Designing an antibody against a Ferrovibrio metal-associated domain

An arginine on one of the target's helices meets two aspartates and a tyrosine from the starting antibody's heavy chain. Beside it, a target strand pairs with the heavy chain's first loop, backbone to backbone. The target is a heavy metal-associated domain-containing protein from Ferrovibrio, and the binder is an antibody Fv. All structures and binding effects here come from computation and await experimental testing.

Target: MYVLSIEGMTCEACKRAISTAIGLAAPGIPFEVDLARNQVRFNALPTTAQATVRNAIRDAGYGILETGSR

Starting antibody: VH: QVHLVQSGSELKKPGASVKVSCKASGYTFTEYAMKWVRQAPGQGLEWMGWIDPEDGYTAYAQGFTGRFVFSLDTSVDTAFLEISSLKTEDTGIYYCATIYVEDDDDDEDVERQTSVWGRGTLVTVSS VL: QSVLTQPPSASGTPGQSVNISCSGSSSLIRNNDLYWYQQLPGTAPKLLIYRFTKRPSGVPDRFSGSKSDTSASLAISGLRSEDEADYYCATFDPSIRQNLFGGGTKLTVL

A model of the two together, with the target as the first chain:
């Protein structure tokens, strides 16, 4: 599991923007966006896609407080 | 115990450079973004930007996109702030900080965050 | 331009309650995380409140946060002389990829 703690993701519009950015950056890879925990979670994210996903979130304007595999 | 230990105060002349260090301990350095904050004498806090030790990504606030450079040495868990072409208005205290996520114990209210700050590095730029 | 506005000063007597306000545009307050920091004289800032209302471990519950569409408030009950400090609100604004600080509020305990 690959988990990102997101800074600035506090509303449904934020969740939609982040979901769109990830879907374009990593097509076909399942993920969850959890507003209550300020997290994006991947059951499995290939190492080759990790930087692309982080950059998609940053390019959408959001900060990443913490990254970690769990 | 989570700590950020910053280098000691600096006295410089205009036009010189300075490199402030911030050594992290007590947590996995690459998992948390490092933030930099400036405080001029008698003034409020100013956000300078952040660096992600996971991949070196940097974001600089407006006003800090030129002479200010964040860098890392992950072999010794240390972040750096370098300021080139120092001006007298660069005088101030420079802090490193991180938002540390401490506890994930399944309480329905809980993402527990705290901040960890260095004690600050005073940089004085004077003729 | 994104701005967080705080009163420059506030005061109270020991045992009383004080509120410190932080205002901004509705998009800035409604859509972003909001933090409160305490800076005791001569020390680094310390996080008191994150996500408008949540307290880090070790922060007493006499510090509390609240929000509306255009503002946030830090309440300090049971005021003590050691609460004399500068207080800053802060947020992360995704539109500029930056944190912002309010101008700070100097709290005096009389």
């Amino acid at each position: 599991m690959y988990v990102l703690s997101i800074e600035g993701m506090t509303c449904e519009a934020c969740k939609r923007a982040i979901s769109t950015a990830i879907g374009l950056a990593a097509p076909g890879i399942p993920f969850e966006v959890d507003l209550a925990r300020n997290q994006v979670r991947f059951n499995a994210l290939p190492t080759t896609a990790q930087a692309t996903v982080r950059n998609a979130i940053r390019d959408a304007g959001y900060g990443i407080l913490e990254t970690g595999s769990r | 115990q989570v700590h950020l230990v910053q280098s000691g105060s600096e006295l410089k002349k205009p036009g010189a450079s300075v490199k402030v260090s911030c050594k992290a301990s007590g947590y996995t350095f690459t998992e948390y973004a490092m933030k930099w904050v400036r405080q001029a004498p008698g003034q409020g806090l100013e956000w300078m930007g952040w660096i992600d030790p996971e991949d070196g990504y940097t974001a600089y606030a407006q006003g800090f996109t030129g002479r200010f450079v964040f860098s890392l040495d992950t072999s010794v868990d240390t972040a750096f702030l370098e300021i080139s072409s120092l001006k007298t208005e660069d005088t101030g205290i420079y802090y490193c900080a991180t938002i540390y996520v401490e506890d994930d114990d399944d309480d329905e209210d809980v993402e527990r965050q705290t901040s960890v700050w260095g004690r600050g590095t005073l940089v004085t730029v004077s003729s | 331009q994104s701005v967080l506005t705080q009163p420059p000063s506030a005061s109270g007597t020991p045992g009383q309650s004080v509120n410190i306000s932080c205002s901004g545009s509705s998009s800035l307050i409604r859509n972003n995380d909001l933090y409160w920091y305490q800076q005791l004289p001569g020390t680094a800032p310390k996080l008191l409140i994150y996500r408008f209302t949540k307290r880090p471990s070790g922060v007493p519950d006499r510090f509390s946060g609240s929000k509306s569409d255009t503002s946030a408030s830090l309440a300090i009950s049971g005021l003590r002389s050691e609460d004399e400090a500068d207080y800053y609100c802060a947020t992360f604004d995704p539109s500029i990829r930056q944190n912002l600080f309010g101008g700070g509020t100097k709290l005096t305990v009389l």

Numbering runs sequentially along each chain, so that arginine is Arg58. Antibody residues are marked heavy or light, and the rest belong to the target. Each mutant is made from and compared with the reference, the best design so far.

Heavy Glu54, in CDR-H2, only grazes Arg54 and Thr67. What does E54F do?

Prediction: Binding strengthens greatly, and this becomes the reference. The phenylalanine rests against both residues, while heavy Asp52 gains a salt bridge to Arg54. An arginine's long stem offers nonpolar surface, which probably suits the ring.

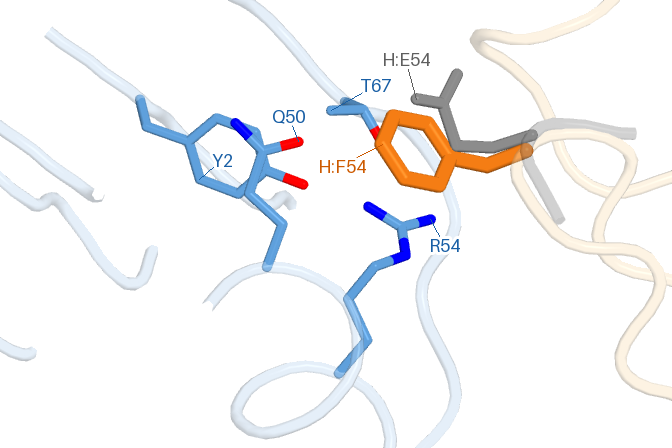
Heavy E54F near Tyr2, Gln50, Arg54 and Thr67, with the old side chain gray, the new one orange and target residues blue. Only one of the repeated predictions is pictured each time, with dashes for its possible hydrogen bonds; some don't hold up in repeat predictions, and the text doesn't count them.

Heavy Gln113, in CDR-H3, lies at the fringe of Asn38 and Leu65. How does Q113R fare?

Prediction: It is harmful. The arginine merely brushes Ser5, Arg37 and Leu65, and heavy Phe54 loses Thr67. The larger side chain may nudge the pose without adding a firm contact.

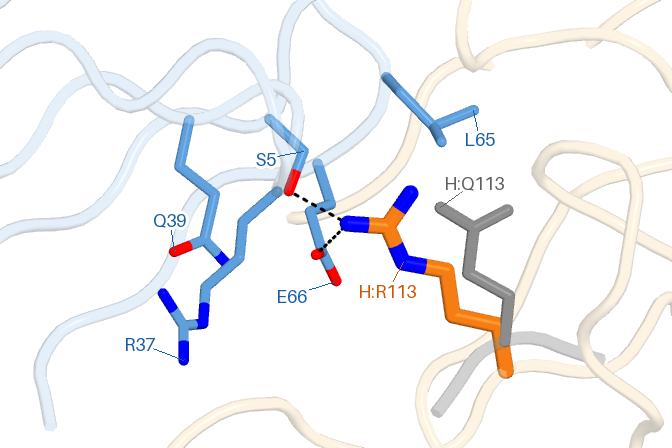
Heavy Q113R near Ser5, Arg37 and Leu65, with the old binder laid onto the new pose.

Heavy Asp55 forms a salt bridge with Arg58. Light Arg51 lies against Asn38 and hydrogen-bonds to the backbone of Met9 and Leu35. What follows from heavy D55E/light R51H?

Prediction: The pair is very harmful. No reliable pose emerges, and this mutant alone cannot tell us which mutation is responsible.

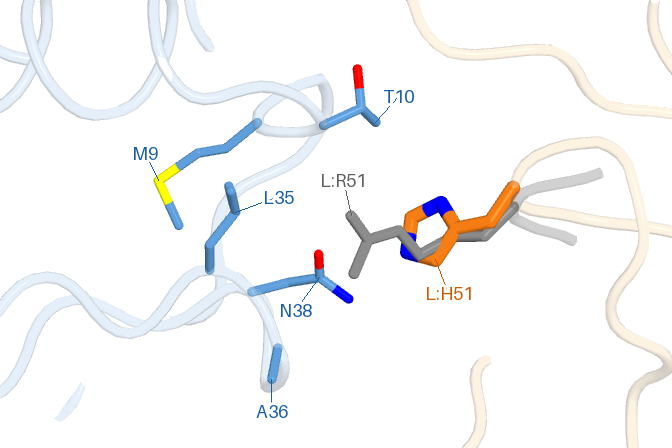
Light R51H near Met9, Leu35 and Asn38.

Light Phe92 covers Glu7, Tyr62 and Gly63. What if it changes along with the Arg58 partner, in heavy D55W/light F92V?

Prediction: Binding weakens severely, and the antibody's placement becomes uncertain. Losing a charge pair, losing an aromatic surface or adding tryptophan's bulk could each contribute.

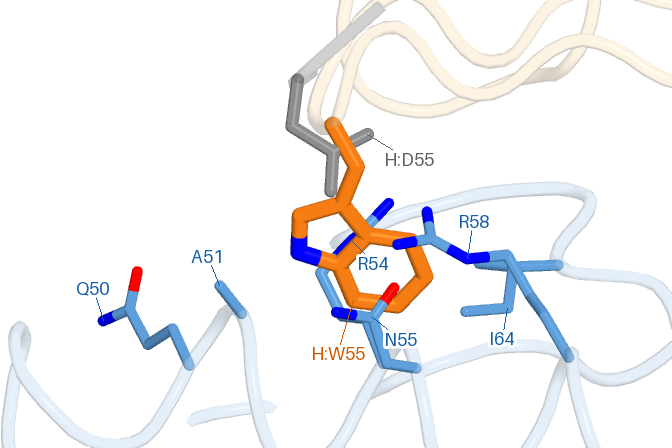
Heavy D55W near Arg54, Asn55 and Arg58, with the mutant laid onto the earlier design's pose.

Return to heavy Gln113 and its glancing contact with Asn38 and Leu65. What about Q113L?

Prediction: This weakens binding. Leucine scarcely reaches Leu65, and as with arginine, heavy Phe54 loses Thr67 and light Pro94 shifts from Gly61 toward Gly8. Glutamine may help settle the pose, though its own contacts do not show how.

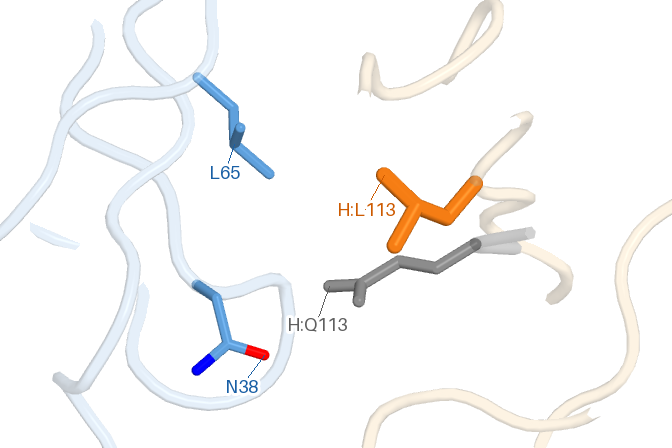
Heavy Q113L beside Asn38 and Leu65.

Heavy Tyr32 leans on Glu66 and hydrogen-bonds to it, while light Pro94 sits against Gly61 and Tyr62. What comes of heavy Y32F/light P94F?

Prediction: The combination does great harm, leaving no dependable pose. It removes a hydroxyl and replaces a compact, rigid loop residue with a bulky one, and the two effects cannot be separated.

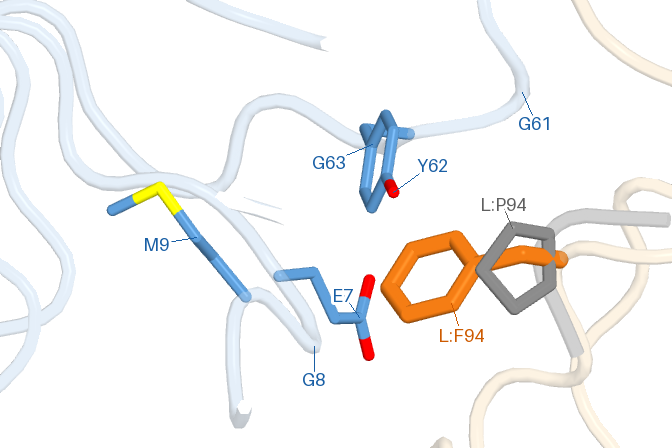
Light P94F near Gly8, Gly61 and Tyr62.

Heavy Asp103 has no lasting contact with the target. Does D103Y matter?

Prediction: It is harmless but no real gain, so the reference stays. The tyrosine only skims Arg70, suggesting a peripheral position.

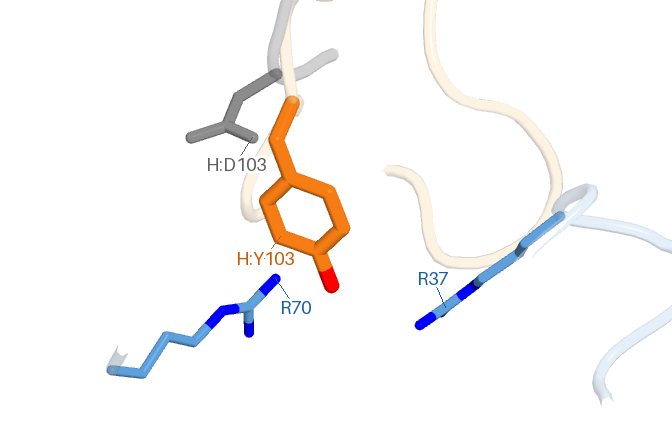
Heavy D103Y with Arg37 and Arg70.

Light Arg51 reaches Asn38 and the backbone of Met9 and Leu35. What happens with R51N?

Prediction: Weaker binding results. Asparagine makes no stable contact, and light Asp33 loses its hydrogen bond to Gly8. The new side chain is probably too short to span the gap.

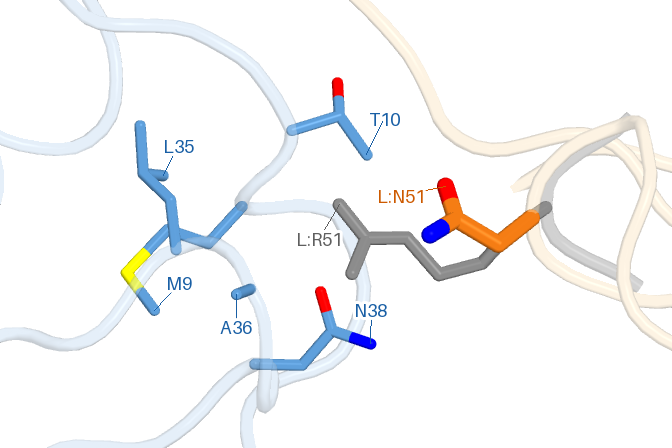
Light R51N near Met9, Leu35 and Asn38.

Heavy Asp55 pairs with Arg58. What does D55E do by itself?

Prediction: It is very harmful, and no convincing pose is found. The charge is unchanged, so the extra methylene presumably spoils a close fit. This mutation could suffice to explain the D55E/R51H result, leaving histidine's own effect unknown.

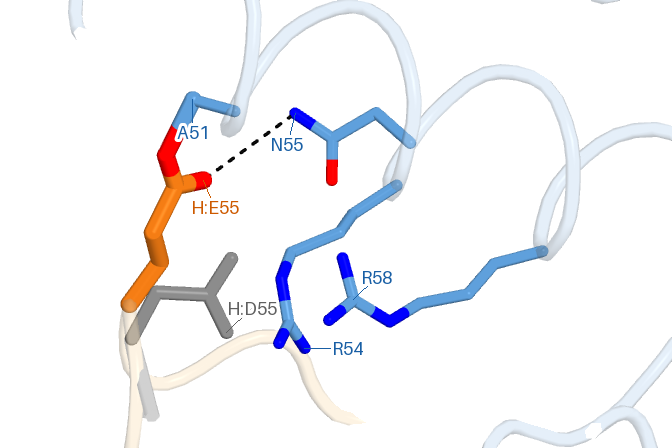
Heavy D55E near Arg54, Asn55 and Arg58.

Heavy Val101 rests on Glu66. How about V101I?

Prediction: The mutation is helpful and joins E54F in the reference. Isoleucine contacts Leu65 as well as Glu66, so its added carbon likely extends the nonpolar contact along the strand.

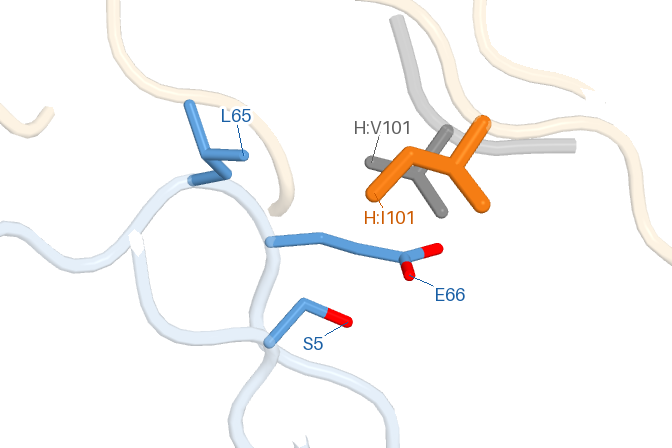
Heavy V101I beside Leu65 and Glu66.

Light Asn99 hydrogen-bonds to Glu7. What is the effect of N99Y?

Prediction: Binding becomes far weaker, with no trustworthy pose. Heavy Lys35, light Tyr35 and light Phe92 also surround Glu7 in the starting design, so another ring may not fit.

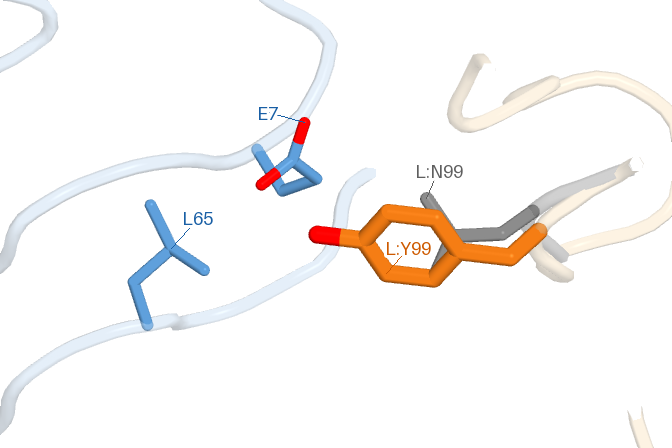
Light N99Y near Glu7 and Leu65.

Heavy Ala33 makes a backbone hydrogen bond with Leu65, and light Asp33 touches Thr10. Where does heavy A33V/light D33R lead?

Prediction: Together they weaken binding. Valine keeps the backbone bond, and arginine bonds to the backbones of Ile6 and Asn38. However, heavy Tyr32 loses its bond to Glu66 and heavy Trp50 leaves Gly63. The rearrangement may cost more than it gains, though neither mutation can be singled out.

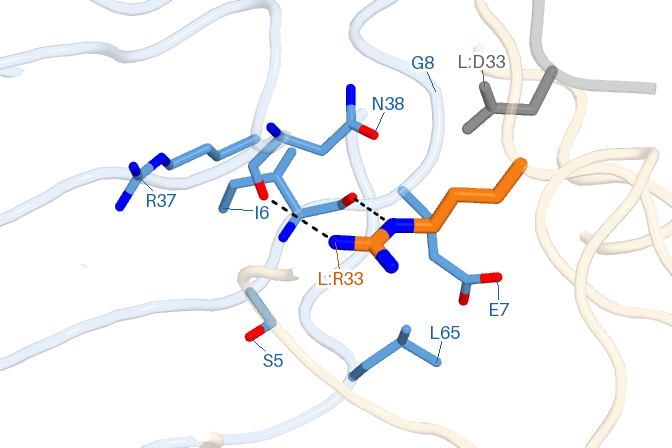
Light D33R near Ile6, Gly8 and Asn38.

Heavy Phe54 now lies against Tyr2, Arg54 and Thr67. What does the reversal F54E do here?

Prediction: It weakens binding sharply. Glutamate retains only the Arg54 contact, heavy Asp52 loses its bridge to that residue, and heavy Trp50 loses Arg58. Both directions of the swap suggest that this patch prefers a ring to another acid.

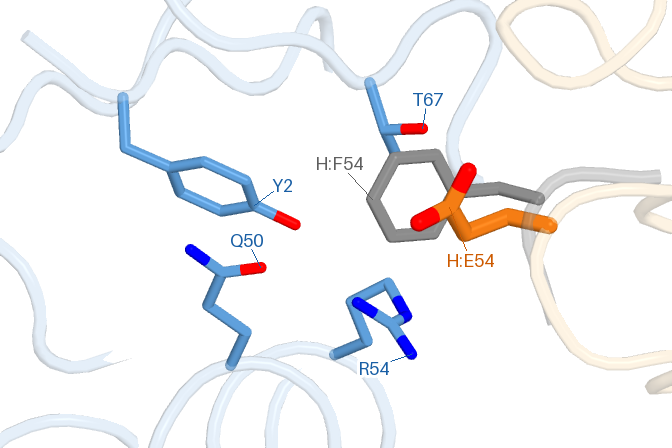
Heavy F54E near Tyr2, Gln50, Arg54 and Thr67.

Heavy Tyr32 touches and hydrogen-bonds to Glu66, while heavy Asp103 has no steady partner. What does heavy Y32K/D103Y bring?

Prediction: Binding strengthens, and both mutations enter the reference. Lysine forms a salt bridge with Glu66, and heavy Glu31 no longer sits close to that like charge. Heavy Ile101 trades its packing on Glu66 for a backbone hydrogen bond, and the tyrosine just brushes Gln39. Since D103Y alone was neutral in an earlier reference, lysine is the likelier cause.

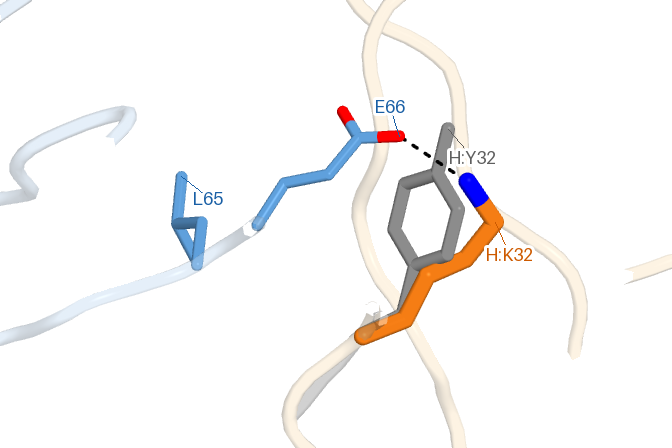
Heavy Y32K beside Leu65 and Glu66.

Heavy Glu31 lies against Thr67 and shares a backbone hydrogen bond with it. How does E31A compare?

Prediction: It is harmless, with little change either way, and is not carried forward. Alanine keeps the backbone bond, which probably matters more than the side chain.

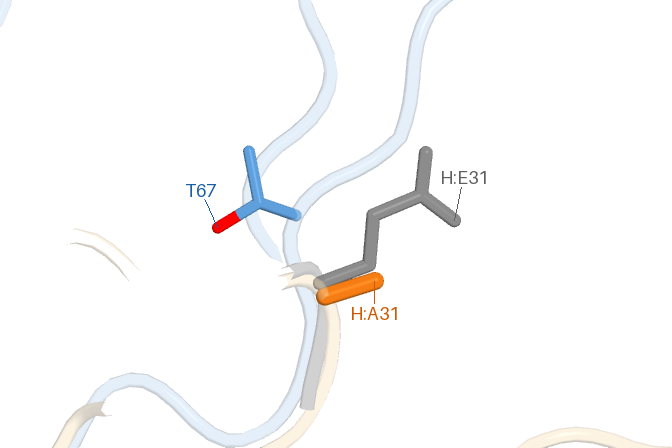
Heavy E31A beside Thr67.

The best design overall carries heavy Y32K/E54F/V101I/D103Y. It has a confidently modelled interface and is predicted to bind far more strongly than the start.

Final antibody: VH: QVHLVQSGSELKKPGASVKVSCKASGYTFTEKAMKWVRQAPGQGLEWMGWIDPFDGYTAYAQGFTGRFVFSLDTSVDTAFLEISSLKTEDTGIYYCATIYIEYDDDDEDVERQTSVWGRGTLVTVSS VL: QSVLTQPPSASGTPGQSVNISCSGSSSLIRNNDLYWYQQLPGTAPKLLIYRFTKRPSGVPDRFSGSKSDTSASLAISGLRSEDEADYYCATFDPSIRQNLFGGGTKLTVL

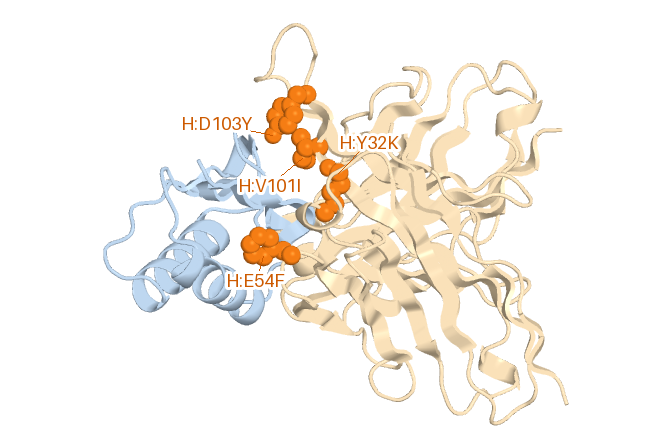
The final complex, with the target pale blue, the binder pale orange and side chains that differ from the start as orange spheres.

What, then, does this target want? At its helix, the predictions favor an aromatic ring at heavy 54 against Arg54 and Thr67, and a short aspartate at heavy 55 joining heavy Asp52 at Arg58. Along the strand, they favor backbone pairing through heavy 31 and 33, isoleucine at heavy 101, and probably lysine at heavy 32 opposite Glu66. They also favor a long arginine at light 51 and a small polar residue at light 99 for Glu7. Light Phe92 and Pro94 stay against Tyr62, though neither is tested alone.

The side chains at heavy 31 and 103 appear tolerant. The predictions argue against glutamate at heavy 54 or 55, asparagine at light 51, tyrosine at light 99, and arginine or leucine in place of heavy Gln113.